# Designing a Nanobody for a Polar Sheet Surface

A surface built from β-strands poses a chemical problem for a binder. Its polar groups are already satisfied by water, so each one that is buried needs a new partner, while nonpolar contact has to come from whatever carbon the side chains expose. The site considered here, on fatty acid-binding protein 2 from Obtectomera, mixed threonines, valines and charged residues across several strands and their connecting loops.

All complexes were computer models, and every binding outcome was a prediction drawn from them rather than a measurement.

Target sequence: MAFEGKVYVHDRDENFEGFVATLGLTEDKLEKLKNYKPKFKLEKNGDTYTMTSFSDSRNNVVTFKLNEEFDEAVMDGRAAKTTFTLDGNTLTQVQKFEIGTITTKREFFDDKLIATINRSGWDGTAVRYYKA

Starting nanobody sequence: QVQLVESGGGLVQAGGSLRLSCAASGLTISTFSLGWFRQAPGKEREFVAAIFSNGVTYYADSVKGRFTISRDNSKNTQYLQMNSLKPEDTAVYYCAADKLRYSINQDYIDYWGQGTQVTVSS

Predicted structure:
């Protein structure tokens, strides 16, 4: 798999601020999230995956099996009902909240990662670009 | 009443080893995500290791290969075996437990221990 042994480092965004603006966060939390530029790892062991987002001050770690819904800790302490699916090189994360759904599709290449973010009730699209 | 109590900290020379324990009461750790974090003076608390309810482990890059997290559900206790210690490992170490089985997020941990000091001299 293209992601094996790689750390993907944030490079640039398209409309990520538009996505962040939909989240109903206080102004200081919005500013911190807009400046959030993580490194990203995905590791597979058997049928289990571990996905890590990390930056200077924070780590978020989830472990999962494909097609199995679980509770994921997300921003603000809210929990999502989260399912991951994999099709070719594209990992799709669907996070269901009481008031909406966030879908993130991550395309893994040898030299880059492209993450496309959509949200129910928002007609925009955000894209985050990472380099390996 | 939930309590997490760390033990096993202390002073050790570089290259040495320590084993930290975290005994839980008031909860059953088998269904929890468990972890260790550390905080050096003047720095933010940082992730060290996690073990999830399904036995999956994950380590910060700075400790991978040197530290091992484990759990003993029958003793309701988690452990951190720390080998090849460096002065940079000097910190207060905190154990953590979170009710989510497969996710750990530093900002939303349900329960923290009080911390145990680890000091690694050169």
């Amino acid at each position: 798999m293209a992601f094996e042994g790689k750390v993907y480092v944030h490079d640039r965004d398209e409309n990520f601020e538009g996505f962040v603006a939909t989240l109903g966060l206080t102004e200081d939390k919005l500013e911190k999230l807009k400046n959030y530029k993580p490194k990203f790892k995905l590791e597979k062991n058997g049928d289990t995956y571990t996905m890590t987002s990390f930056s200077d001050s924070r780590n978020n770690v989830v472990t999962f099996k494909l097609n199995e819904e679980f509770d994921e800790a997300v921003m603000d302490g809210r929990a999502a009902k989260t399912t991951f699916t994999l099709d070719g090189n594209t990992l799709t994360q669907v996070q269901k909240f009481e008031i909406g759904t966030i879908t993130t599709k991550r395309e893994f290449f040898d030299d880059k990662l492209i993450a496309t973010i959509n949200r129910s009730g928002w007609d925009g699209t955000a894209v985050r670009y990472y380099k390996a | 009443q939930v309590q997490l109590v760390e033990s096993g900290g202390g002073l050790v020379q570089a290259g040495g080893s320590l084993r930290l324990s975290c005994a839980a009461s008031g909860l059953t750790i088998s269904t929890f995500s468990l972890g260790w974090f550390r905080q050096a003076p003047g720095k933010e608390r940082e992730f060290v290791a996690a073990i999830f309810s399904n036995g999956v482990t994950y380590y910060a890059d700075s400790v991978k290969g040197r530290f091992t997290i484990s759990r003993d559900n029958s003793k309701n206790t988690q452990y951190l075996q720390m080998n090849s210690l460096k002065p940079e490992d000097t910190a207060v170490y905190y154990c953590a437990a979170d009710k989510l089985r497969y996710s750990i997020n530093q900002d939303y941990i349900d329960y923290w221990g009080q911390g145990t000091q680890v000091t690694v001299s050169s």

Residues are numbered sequentially along each chain, without an antibody numbering scheme. The binder initially engaged the site through its framework and two of its complementarity-determining loops, CDR2 and CDR3. Each design was made from, and compared with, the best one so far, called the template.

## 1. Positions 102 and 104

Mutating tyrosine 102 to phenylalanine and isoleucine 104 to valine was predicted to impair binding severely. In the template, these CDR3 residues formed backbone-to-backbone hydrogen bonds with target Thr63 and Val61, respectively, and Tyr102 also packed against target Thr63 and Phe70. The variant could not be placed reliably on the target. Although it lacked only a hydroxyl and a methyl group, either loss may have disturbed the loop shape needed for backbone pairing.

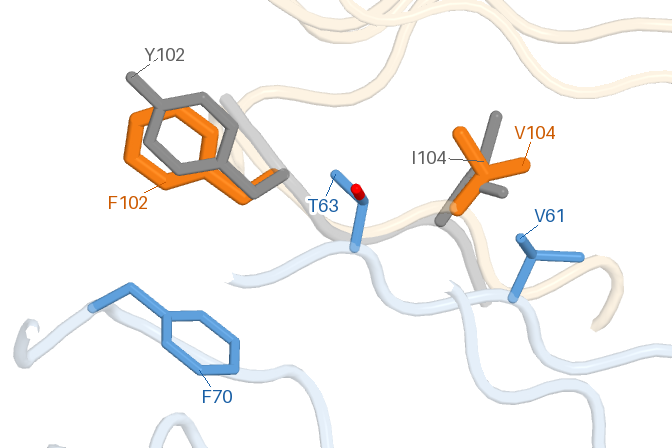
Tyrosine 102 to phenylalanine and isoleucine 104 to valine near target Val61, Thr63 and Phe70, with old side chains gray, new ones orange and target residues blue. Throughout, dashed lines are the polar contacts of just the one model drawn; the discussion ignores those that don't recur across predictions.

## 2. Positions 100 and 104

With leucine 100 changed to isoleucine and isoleucine 104 to methionine, the design scored far below the template. Ile100, in CDR3, still lay against target Asp71, Glu72 and Ala73, and Met104 kept the backbone bond to target Val61. Binder Gln106 even gained packing with target Arg58. These contacts did not explain the decline.

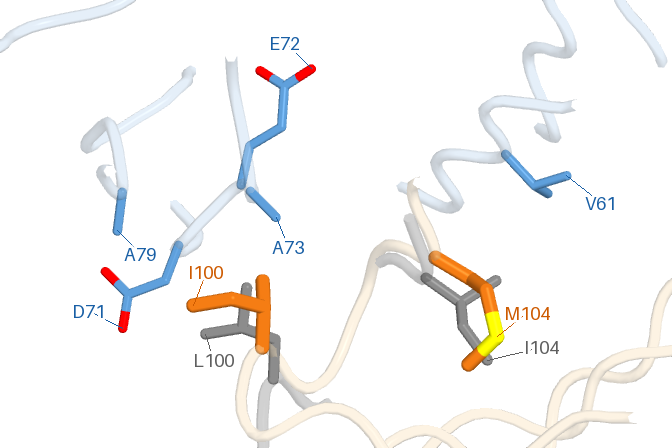
Leucine 100 to isoleucine and isoleucine 104 to methionine, with target Val61, Asp71, Glu72 and Ala73.

## 3. Positions 52 and 58

Two CDR2 mutations, phenylalanine 52 to leucine and tyrosine 58 to glycine, were together predicted to be strongly deleterious. Binder Phe52 had covered target Val61 and Thr63. Tyr58 had rested on target Thr50, Thr52 and Val61 while hydrogen bonding to Lys41 and Thr52. No dependable binding arrangement emerged, plausibly because both rings that lay across the strands had been removed.

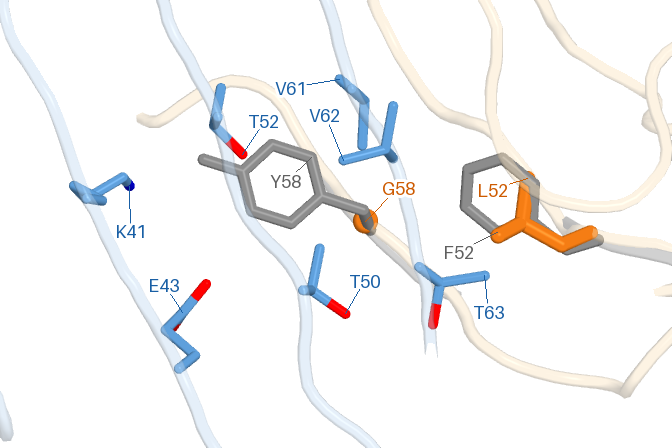
Phenylalanine 52 to leucine and tyrosine 58 to glycine, overlaid on the template's pose near target Lys41, Thr52, Val61 and Thr63.

## 4. Position 106

The CDR3 mutation glutamine 106 to serine was predicted to improve binding. Glutamine had only grazed target Ser57, Arg58 and Asn59. Serine paired its backbone with that of target Asn59 and also hydrogen bonded to that backbone through its side chain, suggesting that a short hydroxyl suited the close approach. This apparently outweighed the loss of binder Phe47's packing with target Val61 and Tyr58's bond to target Thr52. The design became the template.

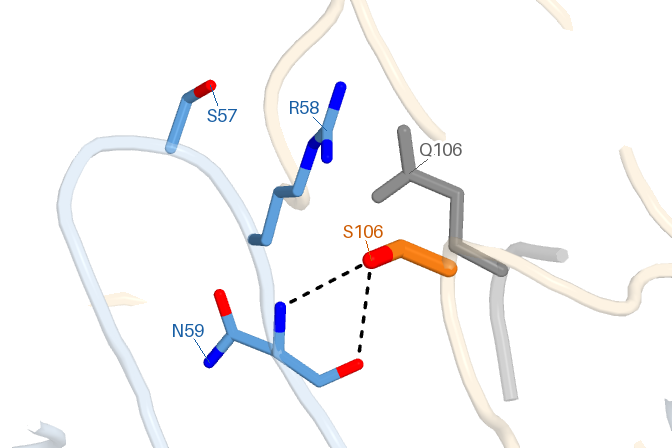
Glutamine 106 to serine beside target Ser57, Arg58 and Asn59.

## 5. Positions 56 and 108

Changing valine 56 to threonine in CDR2 and tyrosine 108 to leucine in CDR3 gave a design that scored well below the template. Val56 had packed against target Thr63, which the more polar threonine scarcely reached. Tyr108 had contacted target Asp76 and Gly77 and hydrogen bonded to the Asp76 backbone, whereas leucine, with no hydroxyl, settled against target Ala73. Either loss could have mattered, and new packing between binder Ser103 and target Val62 did not make up for them.

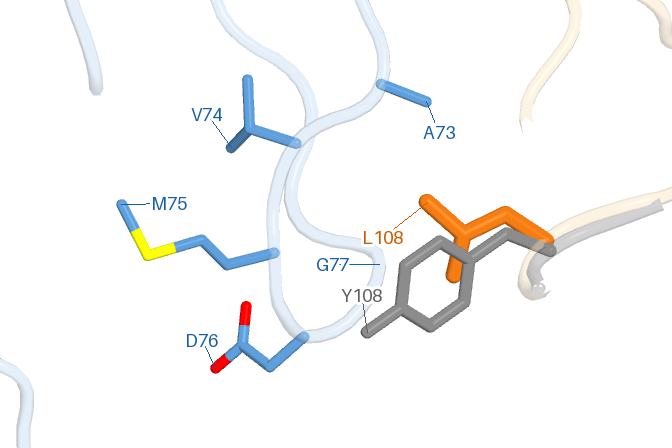
Tyrosine 108 to leucine near target Ala73, Asp76 and Gly77.

## 6. Positions 58 and 108

The combination of tyrosine 58 to leucine and tyrosine 108 to lysine was predicted to impair binding greatly. Each tyrosine had supplied both packing and a hydrogen bond, Tyr58 to target Lys41 and Tyr108 to the backbone of target Asp76. Leucine could offer no such side-chain bond, and lysine lacked the flat ring. The modeled complex was too uncertain to show which mattered more.

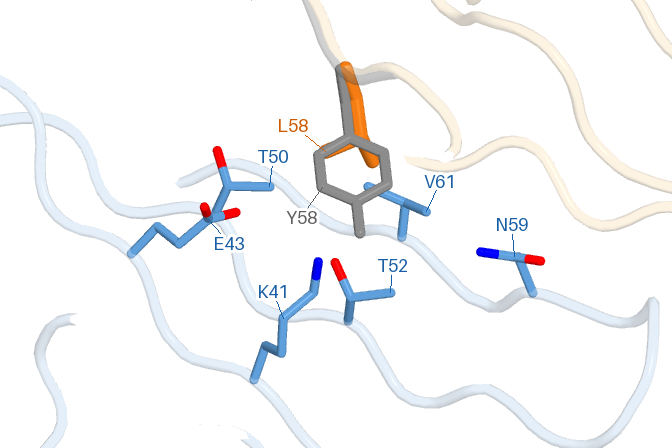
Tyrosine 58 to leucine, overlaid on the template's pose near target Lys41, Thr50, Thr52 and Val61.

## 7. Positions 56 and 107

Valine 56 to phenylalanine, together with aspartate 107 to arginine, scored far below the template. Asp107, in CDR3, had formed a salt bridge with target Arg58, so the reversal would have brought two positive charges together. Phenylalanine also added bulk where valine had met target Thr63. Both explanations remained inferences, since the variant found no convincing position on the target.

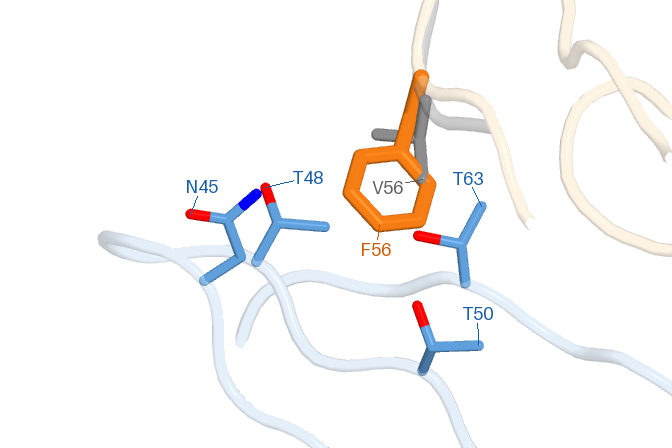
Valine 56 to phenylalanine near target Thr48, Thr50 and Thr63.

## 8. Positions 29 and 106

Mutating isoleucine 29 to valine and returning serine 106 to glutamine was predicted to be deleterious. Position 29, in CDR1, made no lasting target contact in either form. Gln106 retained backbone pairing with target Asn59, but its side chain bonded to the asparagine's side chain instead of its backbone. The contacts lost in design 4 returned, while framework Glu44 lost a hydrogen bond to target Ser57. The result agreed with a preference for serine, although an indirect effect of Val29 could not be excluded.

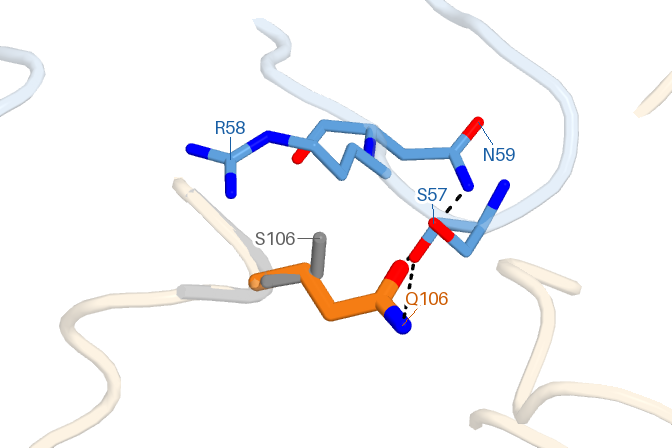
Serine 106 to glutamine beside target Ser57, Arg58 and Asn59.

## 9. Position 108

On its own, tyrosine 108 to leucine was predicted to be highly deleterious. Leucine packed against target Ala73, Val74 and Gly77 but gave up the hydrogen bond to the Asp76 backbone. Binder Tyr58 regained its bond to target Thr52, and Ser103 met target Val62. In this template, the added packing seemed a poor exchange for a polar attachment at that end of the site.

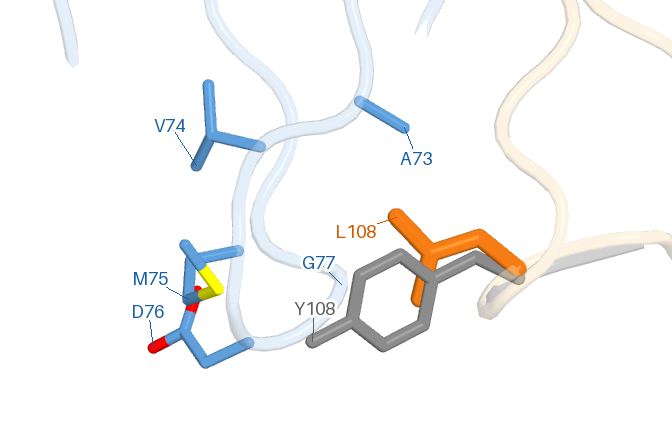
Tyrosine 108 to leucine, with target Ala73, Val74, Asp76 and Gly77.

## 10. Positions 105 and 108

When asparagine 105 to lysine accompanied tyrosine 108 to leucine, the design scored above the template. Asn105, in CDR3, had simply rested against target Asn60. Lysine kept that contact, formed a salt bridge with target Glu72, and both packed against Ala73 and hydrogen bonded to its backbone. Leu108 lay on target Ala73 and Val74. Elsewhere, framework Phe47 gained contacts with target Phe54 and the Asn59 backbone, and Glu44 traded its bond to target Ser57 for packing with Asp56. Binder Val56 left target Thr63.

This design differed from design 9 only at position 105, so the lysine accounted for the recovery. Its long, charged side chain probably supplied a polar attachment in place of the tyrosine's. Both mutations were carried forward, although lysine was never tested alongside Tyr108.

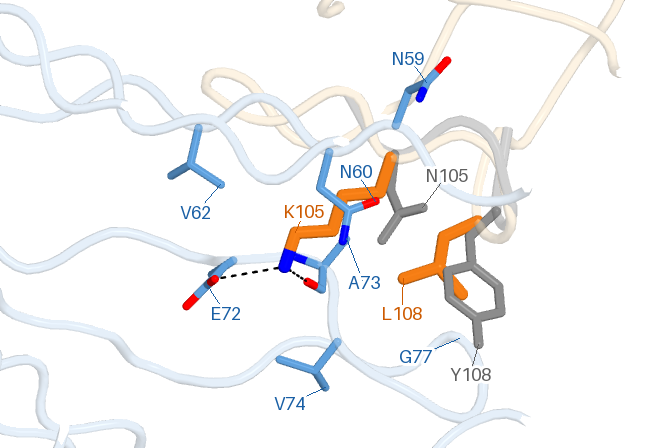
Asparagine 105 to lysine and tyrosine 108 to leucine, with target Asn60, Glu72, Ala73 and Val74.

## 11. Position 100

Leucine 100 to isoleucine was predicted to impair binding. Both isomers touched target Asp71, Glu72 and Ala73, but only leucine reached Ala79. Meanwhile, binder Ser103 and Asp107 gained packing with target Val62 and Arg58, respectively. These small shifts gave no clear explanation, though branching next to the backbone may have suited the loop poorly.

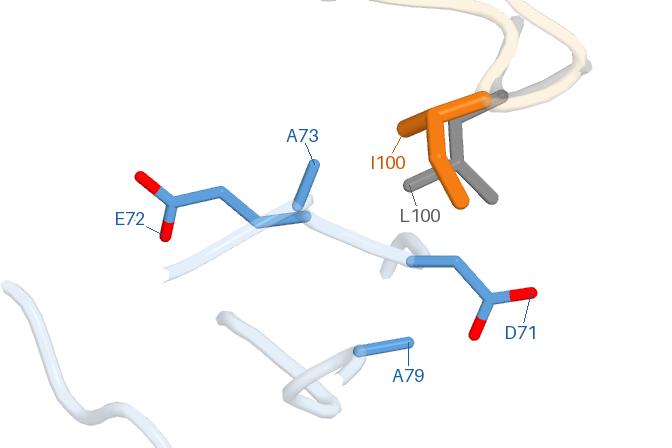
Leucine 100 to isoleucine near target Asp71, Glu72, Ala73 and Ala79.

## 12. Positions 103 and 106

A design carrying serine 103 to aspartate and serine 106 to leucine fell far below the template in predicted binding. Ser103 had sat loosely near target Val61, Val62, Glu72 and Ala73, where aspartate risked repulsion from the glutamate. Leucine could not reproduce the bond from Ser106's hydroxyl to the target Asn59 backbone. With no trustworthy complex, the two effects could not be separated.

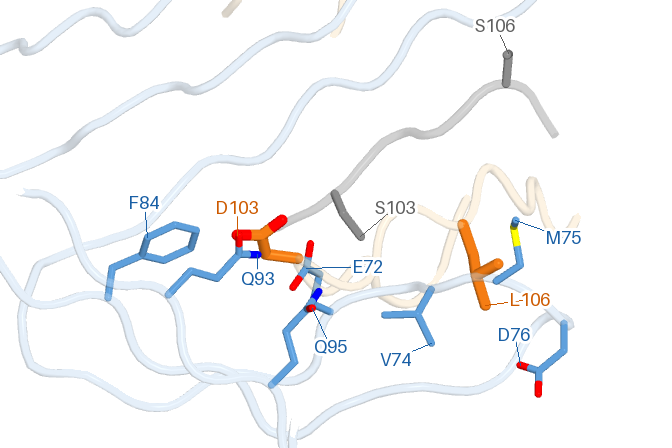
Serine 103 to aspartate and serine 106 to leucine, overlaid on the template's pose, with target Glu72, Val74, Met75 and Asp76.

## 13. Positions 52 and 58

Phenylalanine 52 to tyrosine and tyrosine 58 to phenylalanine were jointly predicted to be very deleterious. The exchange added a hydroxyl to the ring covering target Val61 and Thr63 and removed the one that now bonded to target Glu43. The binder's placement became uncertain, suggesting that aromatic character alone was insufficient at one or both positions.

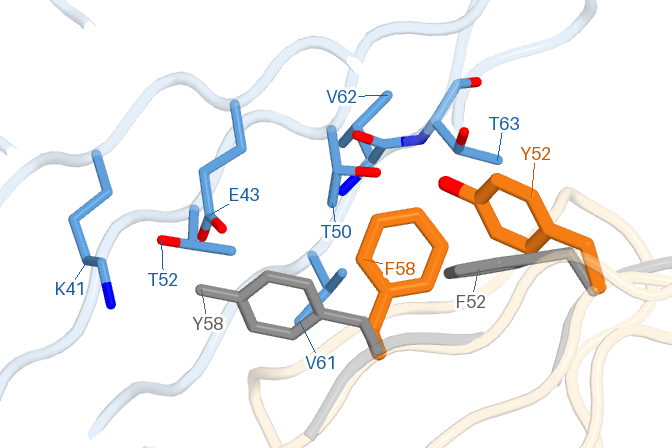
Phenylalanine 52 to tyrosine and tyrosine 58 to phenylalanine, overlaid on the template's pose near target Glu43, Thr52, Val61 and Thr63.

## 14. Positions 103 and 104

Serine 103 to arginine, combined with isoleucine 104 to arginine, was predicted to impair binding drastically, and no well-defined complex resulted. Ile104 had paired its backbone with target Val61. Two long cations immediately before binder Lys105 may have crowded this segment or repelled one another.

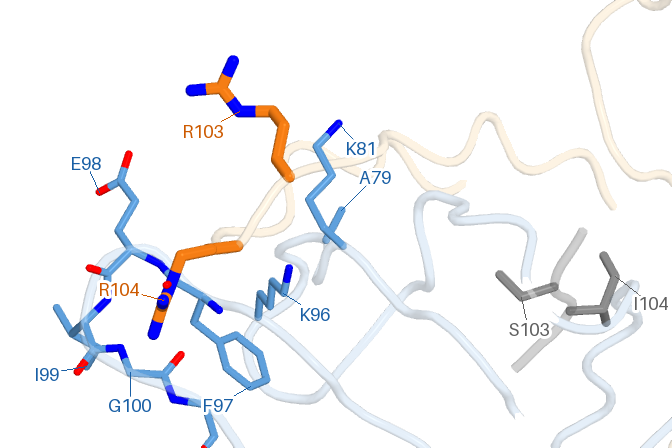
Serine 103 to arginine and isoleucine 104 to arginine, overlaid on the template's pose, with target Lys96, Phe97, Glu98 and Ile99.

## 15. Positions 100 and 110

Two CDR3 mutations, leucine 100 to serine and aspartate 110 to asparagine, were together predicted to be beneficial. Serine gave up leucine's packing and only brushed target Ala73, while position 110 had no persistent target contact before or after. Binder Ser103 gained packing with target Val62 and Leu108 with target Gly77, although Lys105 lost its packing with target Ala73.

A smaller residue may have let the loop settle, or removing a negative charge may have helped near an acidic patch. Neither mutation was tested alone, and both passed into the new template.

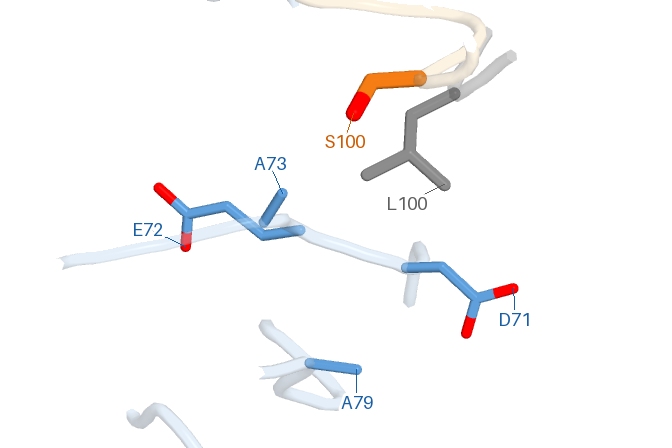
Leucine 100 to serine near target Asp71, Glu72, Ala73 and Ala79.

## 16. Positions 58 and 103

With tyrosine 58 mutated to leucine and serine 103 to isoleucine, the design scored far below the template and lacked a credible binding orientation. Tyr58 had hydrogen bonded to target Lys41 and Glu43, which leucine could not do. Isoleucine may also have been too bulky where Ser103 met target Val62.

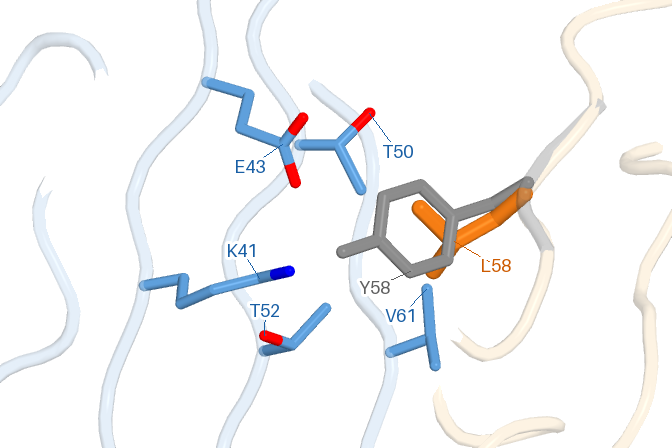
Tyrosine 58 to leucine, overlaid on the template's pose near target Lys41, Glu43, Thr50 and Thr52.

## 17. Positions 58 and 103

Tyrosine 58 to phenylalanine with serine 103 to asparagine was predicted to be strongly deleterious. Phenylalanine preserved the ring but lacked the hydroxyl that served target Lys41 and Glu43, and asparagine enlarged the side chain beside target Val62. Either change could have caused the failure to reach a reliable modeled complex.

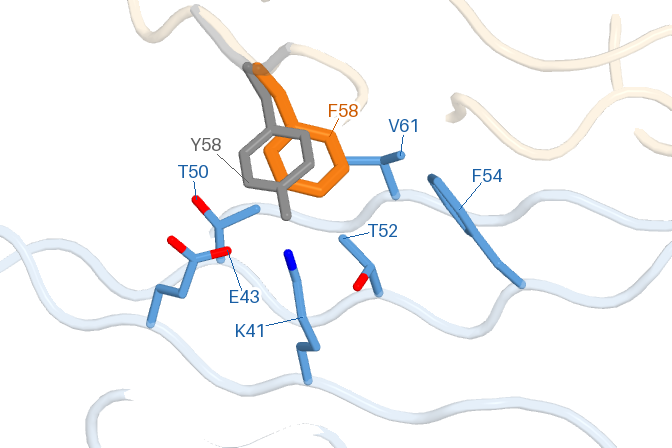
Tyrosine 58 to phenylalanine, overlaid on the template's pose near target Lys41, Glu43, Thr52 and Val61.

## The resulting design

Design 15 was the best overall, scoring far above the starting nanobody with a confidently modeled interface. It carried Ser100, Lys105, Ser106, Leu108 and Asn110, all in CDR3.

Final nanobody sequence: QVQLVESGGGLVQAGGSLRLSCAASGLTISTFSLGWFRQAPGKEREFVAAIFSNGVTYYADSVKGRFTISRDNSKNTQYLQMNSLKPEDTAVYYCAADKSRYSIKSDLINYWGQGTQVTVSS

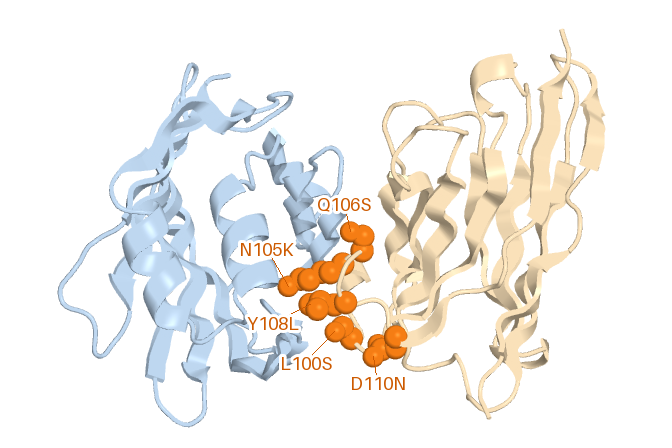
The final complex, with the target pale blue, the binder pale orange and the side chains that differ from the start as orange spheres.

## What the predictions favored

The predictions favored a CDR3 that paired its backbone with the target strand, through binder Tyr102, Ile104 and Ser106 opposite target Thr63, Val61 and Asn59. A short hydroxyl side chain suited position 106, and small serine appeared to suit 103. Complementary charges flanked this pairing, with binder Lys105 meeting target Glu72 and Asp107 meeting target Arg58. Leucine was acceptable at 108 only in the company of Lys105, and position 100 did not need a large hydrophobic side chain, at least alongside Asn110.

Across the sheet, the preferred binder placed Phe47 and Phe52 over target Val61, kept a compact valine at 56, and paired framework Asp61 with target Lys41. Tyr58 provided both a ring for the target's threonines and a hydroxyl for its Lys41 and Glu43.

The changes to avoid were replacing Tyr58, altering Phe52, Tyr102 or Ile104, adding bulk or charge at 103, and reversing the charge at 107. These were tested only in pairs of mutations, so each warning was provisional. Isoleucine at 100, and leucine at 108 without Lys105, were each predicted to impair binding on their own.